Biochemist: A tryptophan flanked by glycines stands out in a loop of this target, a bacterial DUF1905 domain-containing protein.

The target reads: MEFRFSGEIWHWRGPSPFYFVTMPEDQCRELHEVSAAVSYGWGCVPCTVTLGDTTWQTSMFPKDGRYLVPLKAKVRRAEDVDEGMVVDLRLAVSS

The starting binder, a nanobody, reads: ELQLVESGGGLVQAGGSLTVSCAASGRTSSIVHSAWSRQAPGKERELVAGIRMIGNTIYADTVKGRFTISRDNAKNTLYLQMNSLKPEDTAMYYCAATGSFILRSLSDFDYWGQGTQVTVSG

Structure prediction before any mutation:
Amino acid sequence: MEFRFSGEIWHWRGPSPFYFVTMPEDQCRELHEVSAAVSYGWGCVPCTVTLGDTTWQTSMFPKDGRYLVPLKAKVRRAEDVDEGMVVDLRLAVSS
Amino acid sequence: ELQLVESGGGLVQAGGSLTVSCAASGRTSSIVHSAWSRQAPGKERELVAGIRMIGNTIYADTVKGRFTISRDNAKNTLYLQMNSLKPEDTAMYYCAATGSFILRSLSDFDYWGQGTQVTVSG
């Protein structure tokens, strides 16, 4: 299944600081309906994400009823994006 | 290089409590997922509890309500508080960590301790 959305890059200040984009609530509800089929009992959802010309594999982290998409430094440097910018993501979940 | 060392295992009576610890040294700032697993004699290794960089936790159904995973980032130490212990909790308990965001199974953990034995009698 595939999702497309825009979201603002935000910075988790700690512990273990990192950068995320939060999946929109309506798409989180759609994903939640099938999450048992696409997760492996760890609560995280493995996915392939595309931002601009960069595609990478990661897992979305569940938090407070939403899913967080981590943006590692290599991706942020390659696409020249940073905290506060709104980005467009394409995200594919294997099931 | 990341090293993990477990401690705190021992013999405990059924219904008792025990805390095991995992001290991490080396490249600890790169850890994304940490977990406790266990392996009883003649059985496959299984997940007990996990904690992620953002602090959210998961537990195996067999330990929910009895075990609590936590970490102290200042000490680079992962803990497992085990309460209401049962003979079936007897196992070697292993600490595991990975810097990879992709986690599908225990085989995706890159770093493992040597384990600490927990034996529950009674």

Structural biologist: Every structure and binding outcome here is computed, and none is measured in an assay. Numbering runs sequentially along each chain, without an antibody scheme. Each round modifies the best design so far, the incumbent.

Biochemist: Is p.Phe101Arg/p.Arg104Tyr, in CDR3, harmful or helpful?

Structural biologist: Harmful, by prediction, so the starting design stays. Neither version settles reliably on the target, which leaves no contacts to explain the result.

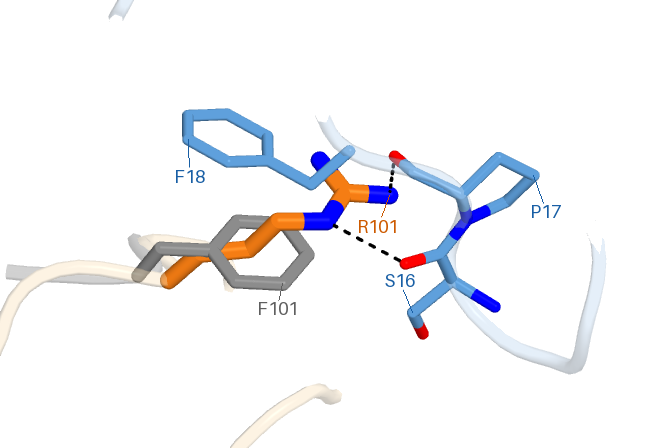
Substitution p.Phe101Arg, with the old binder overlaid on the new pose: old side chain gray, new orange, and target Ser16, Pro17 and Phe18 blue. Throughout, dashed lines are the polar contacts of just the one model drawn; the description keeps to bonds found in a majority of the models.

Biochemist: Does p.His33Phe/p.Ile58Phe bind more tightly than the incumbent?

Structural biologist: Yes, more tightly in the model, and it takes over. A credible pose appears, with Phe33 in CDR1 against target Cys44 and Phe61, and Phe58 in CDR2 against target Trp42. Nonpolar rings plausibly suit this aromatic surface, though I cannot divide the credit.

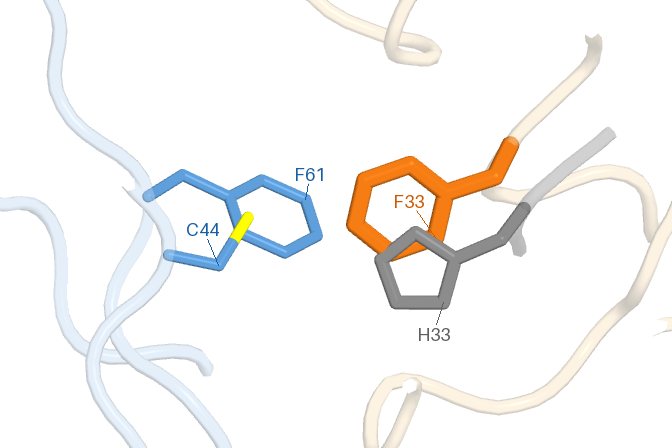
Substitution p.His33Phe beside target Cys44 and Phe61.

Biochemist: Should I expect p.Ser29Gly, in CDR1, to leave binding intact or change it?

Structural biologist: Expect it intact, and the incumbent stays. Either residue hydrogen-bonds to target Ser16 through its backbone, which presumably makes the side chain dispensable.

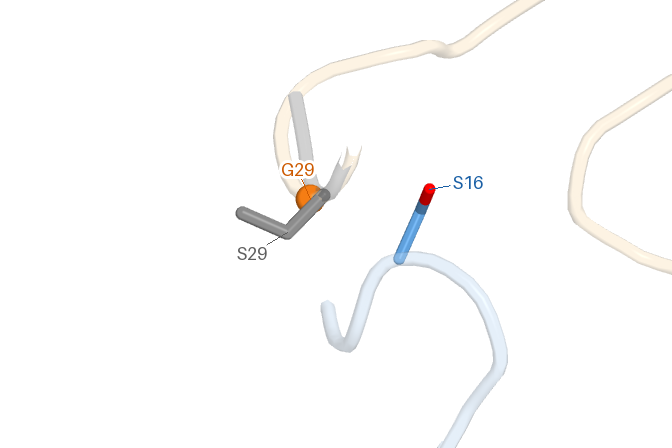
Substitution p.Ser29Gly beside target Ser16.

Biochemist: Is p.Ile31Ser/p.Ile54Tyr worth synthesizing for tighter binding?

Structural biologist: No, it is predicted to bind far worse. The incumbent's Ile31 backbone bonds to target Ser16, while Ile54 in CDR2 nestles among target Trp12, Phe20, Phe61 and Lys63. The variant has no dependable placement. Tyrosine may be too bulky there, but the serine could also contribute.

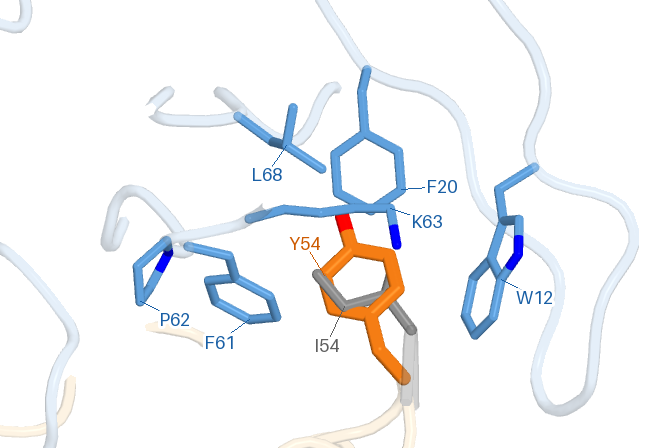
Substitution p.Ile54Tyr with target Trp12, Phe20, Phe61 and Lys63.

Biochemist: Is p.Asn56Met/p.Phe58Ile, in CDR2, an upgrade?

Structural biologist: No, a large predicted downgrade, and the pose becomes uncertain. Binder Asn56 hydrogen-bonds to the target's Lys63 and Pro62 backbone, a job methionine is poorly equipped for. The ring that meets target Trp42 also goes, so either loss could matter.

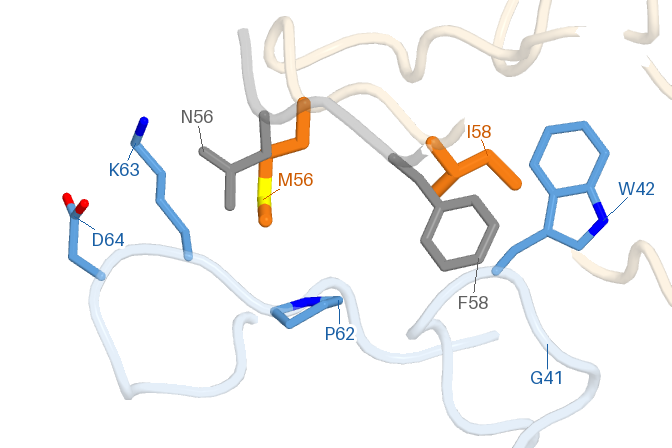
Substitutions p.Asn56Met/p.Phe58Ile with target Trp42, Pro62 and Lys63.

Biochemist: Does p.Arg52Asp, also in CDR2, harm or help?

Structural biologist: It helps greatly, by prediction, and becomes the incumbent. Arginine bonds to the target's Trp42 backbone and touches its Cys44, Phe61 and Pro62, whereas aspartate keeps only Phe61. But binder Asn56 now touches target Pro62, and binder Phe101 gains contact with target Thr58 and a backbone-to-backbone hydrogen bond with target Ser59. Some contacts with target Ser16, Tyr40 and Trp42 lapse elsewhere. Perhaps the shorter side chain lets the binder settle along the target's strand; the reversed charge may also count.

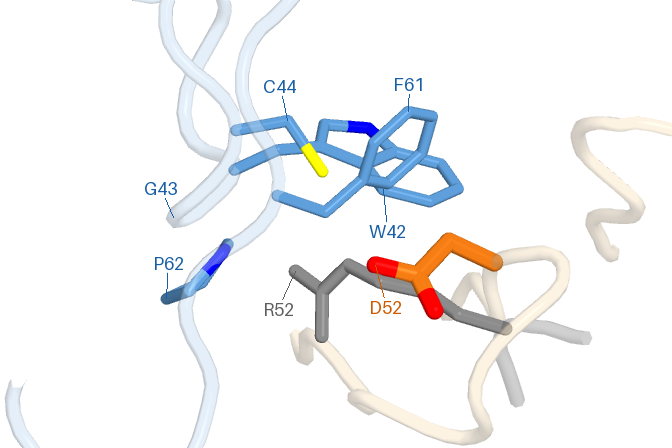
Substitution p.Arg52Asp with target Trp42, Cys44, Phe61 and Pro62.

Biochemist: Does p.Ile54Thr/p.Leu103Phe bind more tightly than that?

Structural biologist: No, less tightly in the model. Thr54 keeps target Phe61 and adds a backbone bond to target Lys63, but loses the target's Trp12 and Phe20. Binder position 103 touches target Trp42 either way. I suspect the lost nonpolar packing, though neither substitution is isolated.

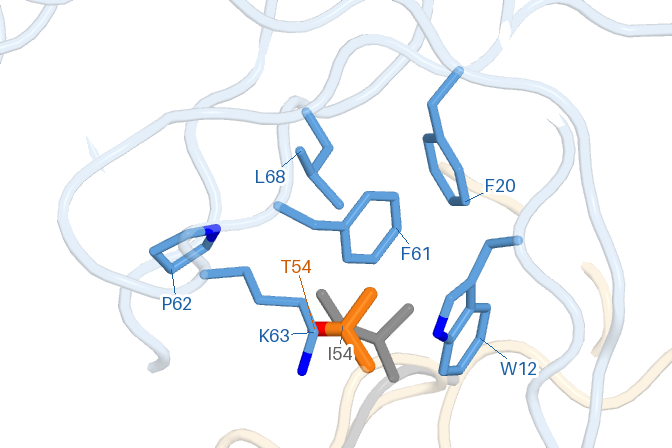
Substitution p.Ile54Thr with target Trp12, Phe20, Phe61 and Lys63.

Biochemist: Should p.Phe101Leu change binding or leave it intact?

Structural biologist: Leave it intact, the prediction says, so it is not adopted. Leucine loses target Thr58 but still meets the target's Phe18, Phe61 and Pro70 and keeps the backbone bonds to its Ser59. A ring seems unnecessary here.

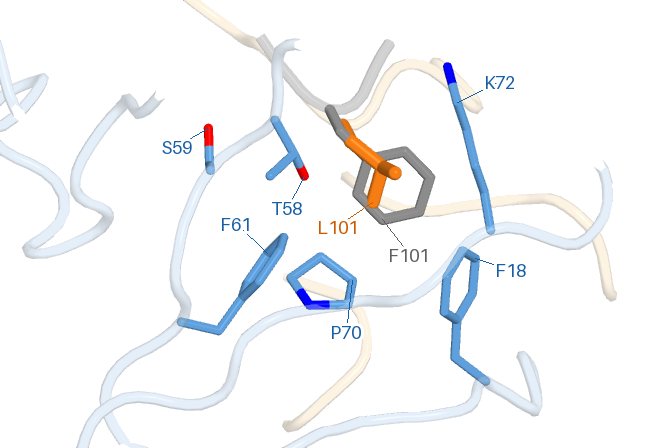
Substitution p.Phe101Leu with target Phe18, Ser59, Phe61 and Pro70.

Biochemist: Would p.Met53Ile/p.Ile54Val be worth making?

Structural biologist: No, expect it to bind worse. Ile53 touches target Phe18, Phe20 and Phe61, just as methionine does, while the shorter Val54 loses target Phe61 and gains a backbone bond to target Lys63. The pair may fill this aromatic patch less snugly.

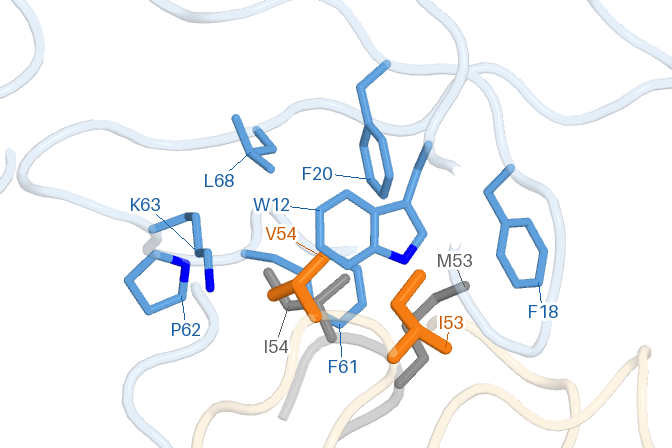
Substitutions p.Met53Ile/p.Ile54Val with target Trp12, Phe18, Phe20 and Phe61.

Biochemist: Is p.Phe33Ala/p.Ile51Arg an upgrade?

Structural biologist: More of a predicted sidegrade, so the incumbent holds. Ala33 keeps the target's Trp42 but loses its Cys44 and Phe61. Binder Ile51 only grazes that tryptophan, and arginine finds no lasting partner. Binder Leu103 shifts from target Trp42 to Phe61, possibly making up for the missing ring.

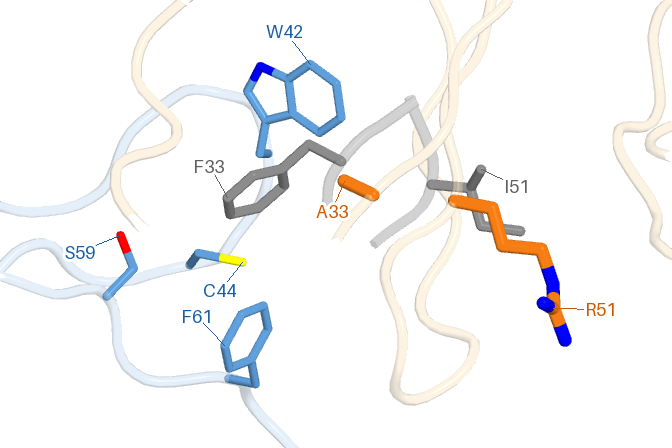
Substitutions p.Phe33Ala/p.Ile51Arg with target Trp42, Cys44 and Phe61.

Biochemist: Is p.Ile54Val/p.Phe58Val harmful or helpful?

Structural biologist: Neither, as computed, and it is set aside. Val54 reaches target Trp12, Phe20 and Phe61 this time, and Val58 keeps target Trp42 while losing Gly41. Preserving those aromatic contacts may suffice, although binder Phe101 loses its backbone pairing with target Ser59.

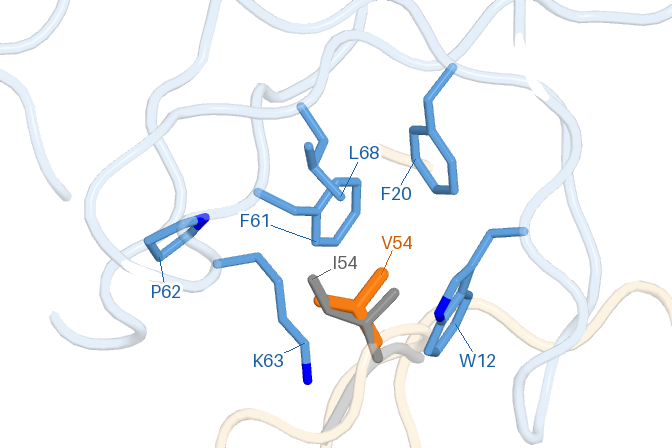
Substitution p.Ile54Val with target Trp12, Phe20, Phe61 and Lys63.

Biochemist: Does p.Phe33Ile bind more tightly than the incumbent?

Structural biologist: No, less tightly, by prediction. Phenylalanine spans target Trp42, Cys44 and Phe61, while isoleucine holds no stable contact. Since alanine is tolerated alongside p.Ile51Arg, losing the ring may not be the whole story. Isoleucine's branched shape may fit badly, or this variant may lack a compensating shift.

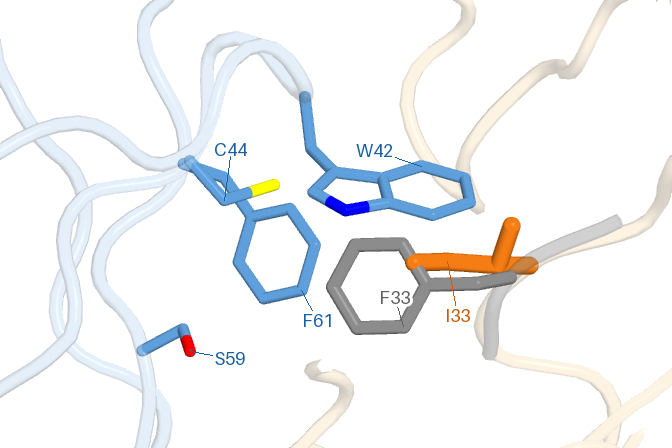
Substitution p.Phe33Ile with target Trp42, Cys44 and Phe61.

Biochemist: Should I expect p.Phe101Leu/p.Leu103Ala to preserve binding or change it?

Structural biologist: Expect a change for the better, making this the incumbent. Binder position 103 trades packing against target Trp42 for backbone hydrogen bonds to target Tyr40 and Trp42. Leu101 retains its predecessor's contacts and adds target Lys72. Binder Ile31, Asp52 and Arg104 pick up target Ser16, Trp42 and Tyr40 respectively, though binder Leu47 leaves that tryptophan. Because p.Phe101Leu alone is neutral, the alanine seems decisive, by itself or with the leucine. A small side chain may let the backbone approach the target's loop.

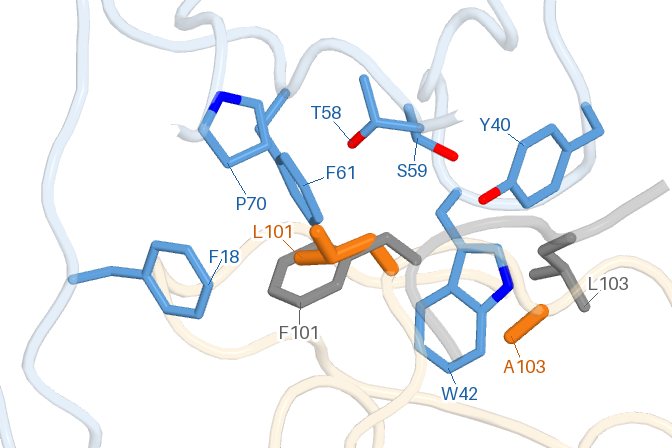
Substitutions p.Phe101Leu/p.Leu103Ala with target Phe18, Tyr40, Trp42 and Ser59.

Biochemist: Is p.Arg104Tyr alone worth synthesizing?

Structural biologist: No, its predicted binding is worse. Both residues lie against target Tyr40 and Pro46, so the contacts do not explain the drop.

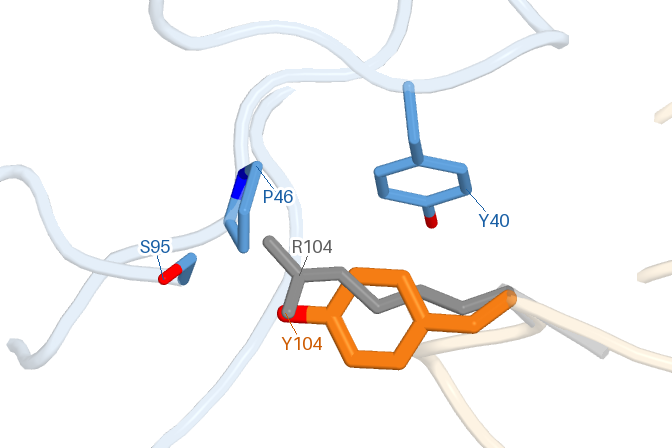
Substitution p.Arg104Tyr with target Tyr40, Pro46 and Ser95.

Biochemist: Would p.Ile54Ala/p.Ala103Phe be an upgrade?

Structural biologist: No, a steep downgrade in the model. Ala54 reaches only target Trp12. Phe103 rests against target Trp42 but forfeits the backbone bonds to that loop, and binder Ser29 and Arg104 lose target Ser16 and Tyr40 respectively. There may be too little bulk at one position and too much at the other.

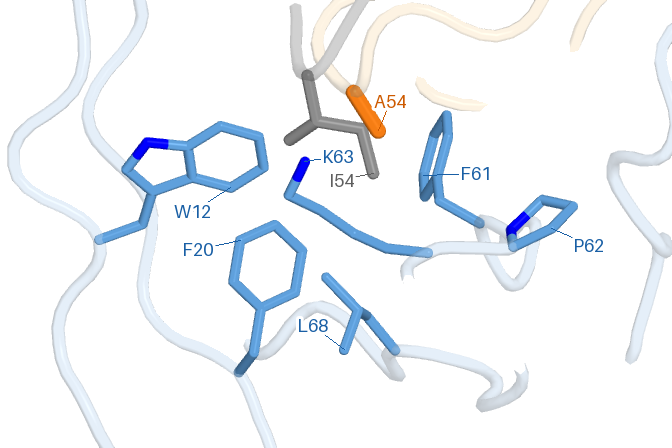
Substitution p.Ile54Ala with target Trp12, Phe20, Phe61 and Lys63.

Biochemist: Is p.Leu101Ile/p.Arg104Tyr harmful or helpful?

Structural biologist: Very harmful, by prediction. Ile101 loses target Lys72 and the backbone pairing with target Ser59, and binder Asp52 loses target Trp42. Tyr104 keeps arginine's partners. The tyrosine alone costs less, so isoleucine appears to add damage, perhaps because branching beside the backbone disturbs the fit against the strand.

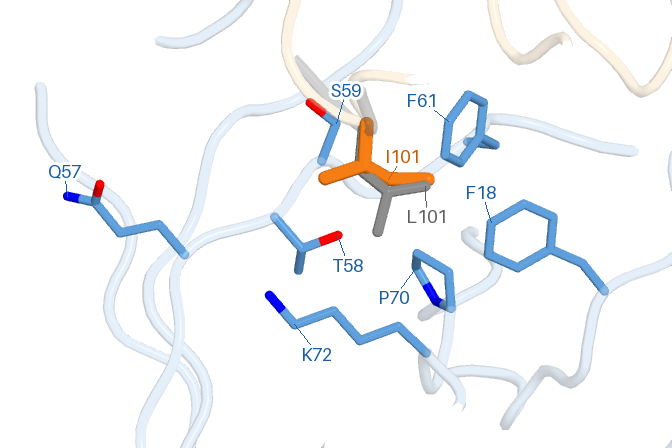
Substitution p.Leu101Ile with target Phe18, Ser59, Phe61 and Lys72.

Biochemist: Which design comes out best overall?

Structural biologist: The one carrying p.His33Phe/p.Arg52Asp/p.Ile58Phe/p.Phe101Leu/p.Leu103Ala. It is predicted to bind far better than the start, with a confidently modelled interface.

Its sequence is: ELQLVESGGGLVQAGGSLTVSCAASGRTSSIVFSAWSRQAPGKERELVAGIDMIGNTFYADTVKGRFTISRDNAKNTLYLQMNSLKPEDTAMYYCAATGSLIARSLSDFDYWGQGTQVTVSG

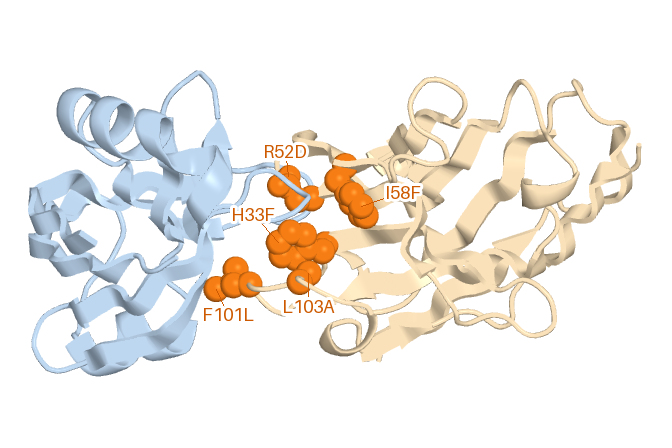
The whole final complex, target pale blue and binder pale orange, with side chains that differ from the start as orange spheres.

Biochemist: What does this target want from a binder?

Structural biologist: The predictions favor nonpolar cover for its aromatic residues, together with backbone hydrogen bonds. Binder Phe33 and Phe58 meet target Trp42, while binder Met53 and Ile54 cover the patch formed by target Trp12, Phe18, Phe20 and Phe61. Binder position 54 seems to need a medium hydrophobic side chain, with valine tolerated in only one of its pairings.

Elsewhere on the binder, they favor aspartate over arginine at 52, a polar Asn56 by target Pro62, leucine or phenylalanine at 101 along target Ser59, a small alanine at 103 by the target's tryptophan loop, and arginine at 104. They argue against isoleucine at binder positions 33 and 101 and tyrosine at 104. Less certainly, since these appear only in paired substitutions, they also disfavor tyrosine, threonine or alanine at 54, methionine at 56 and phenylalanine at 103.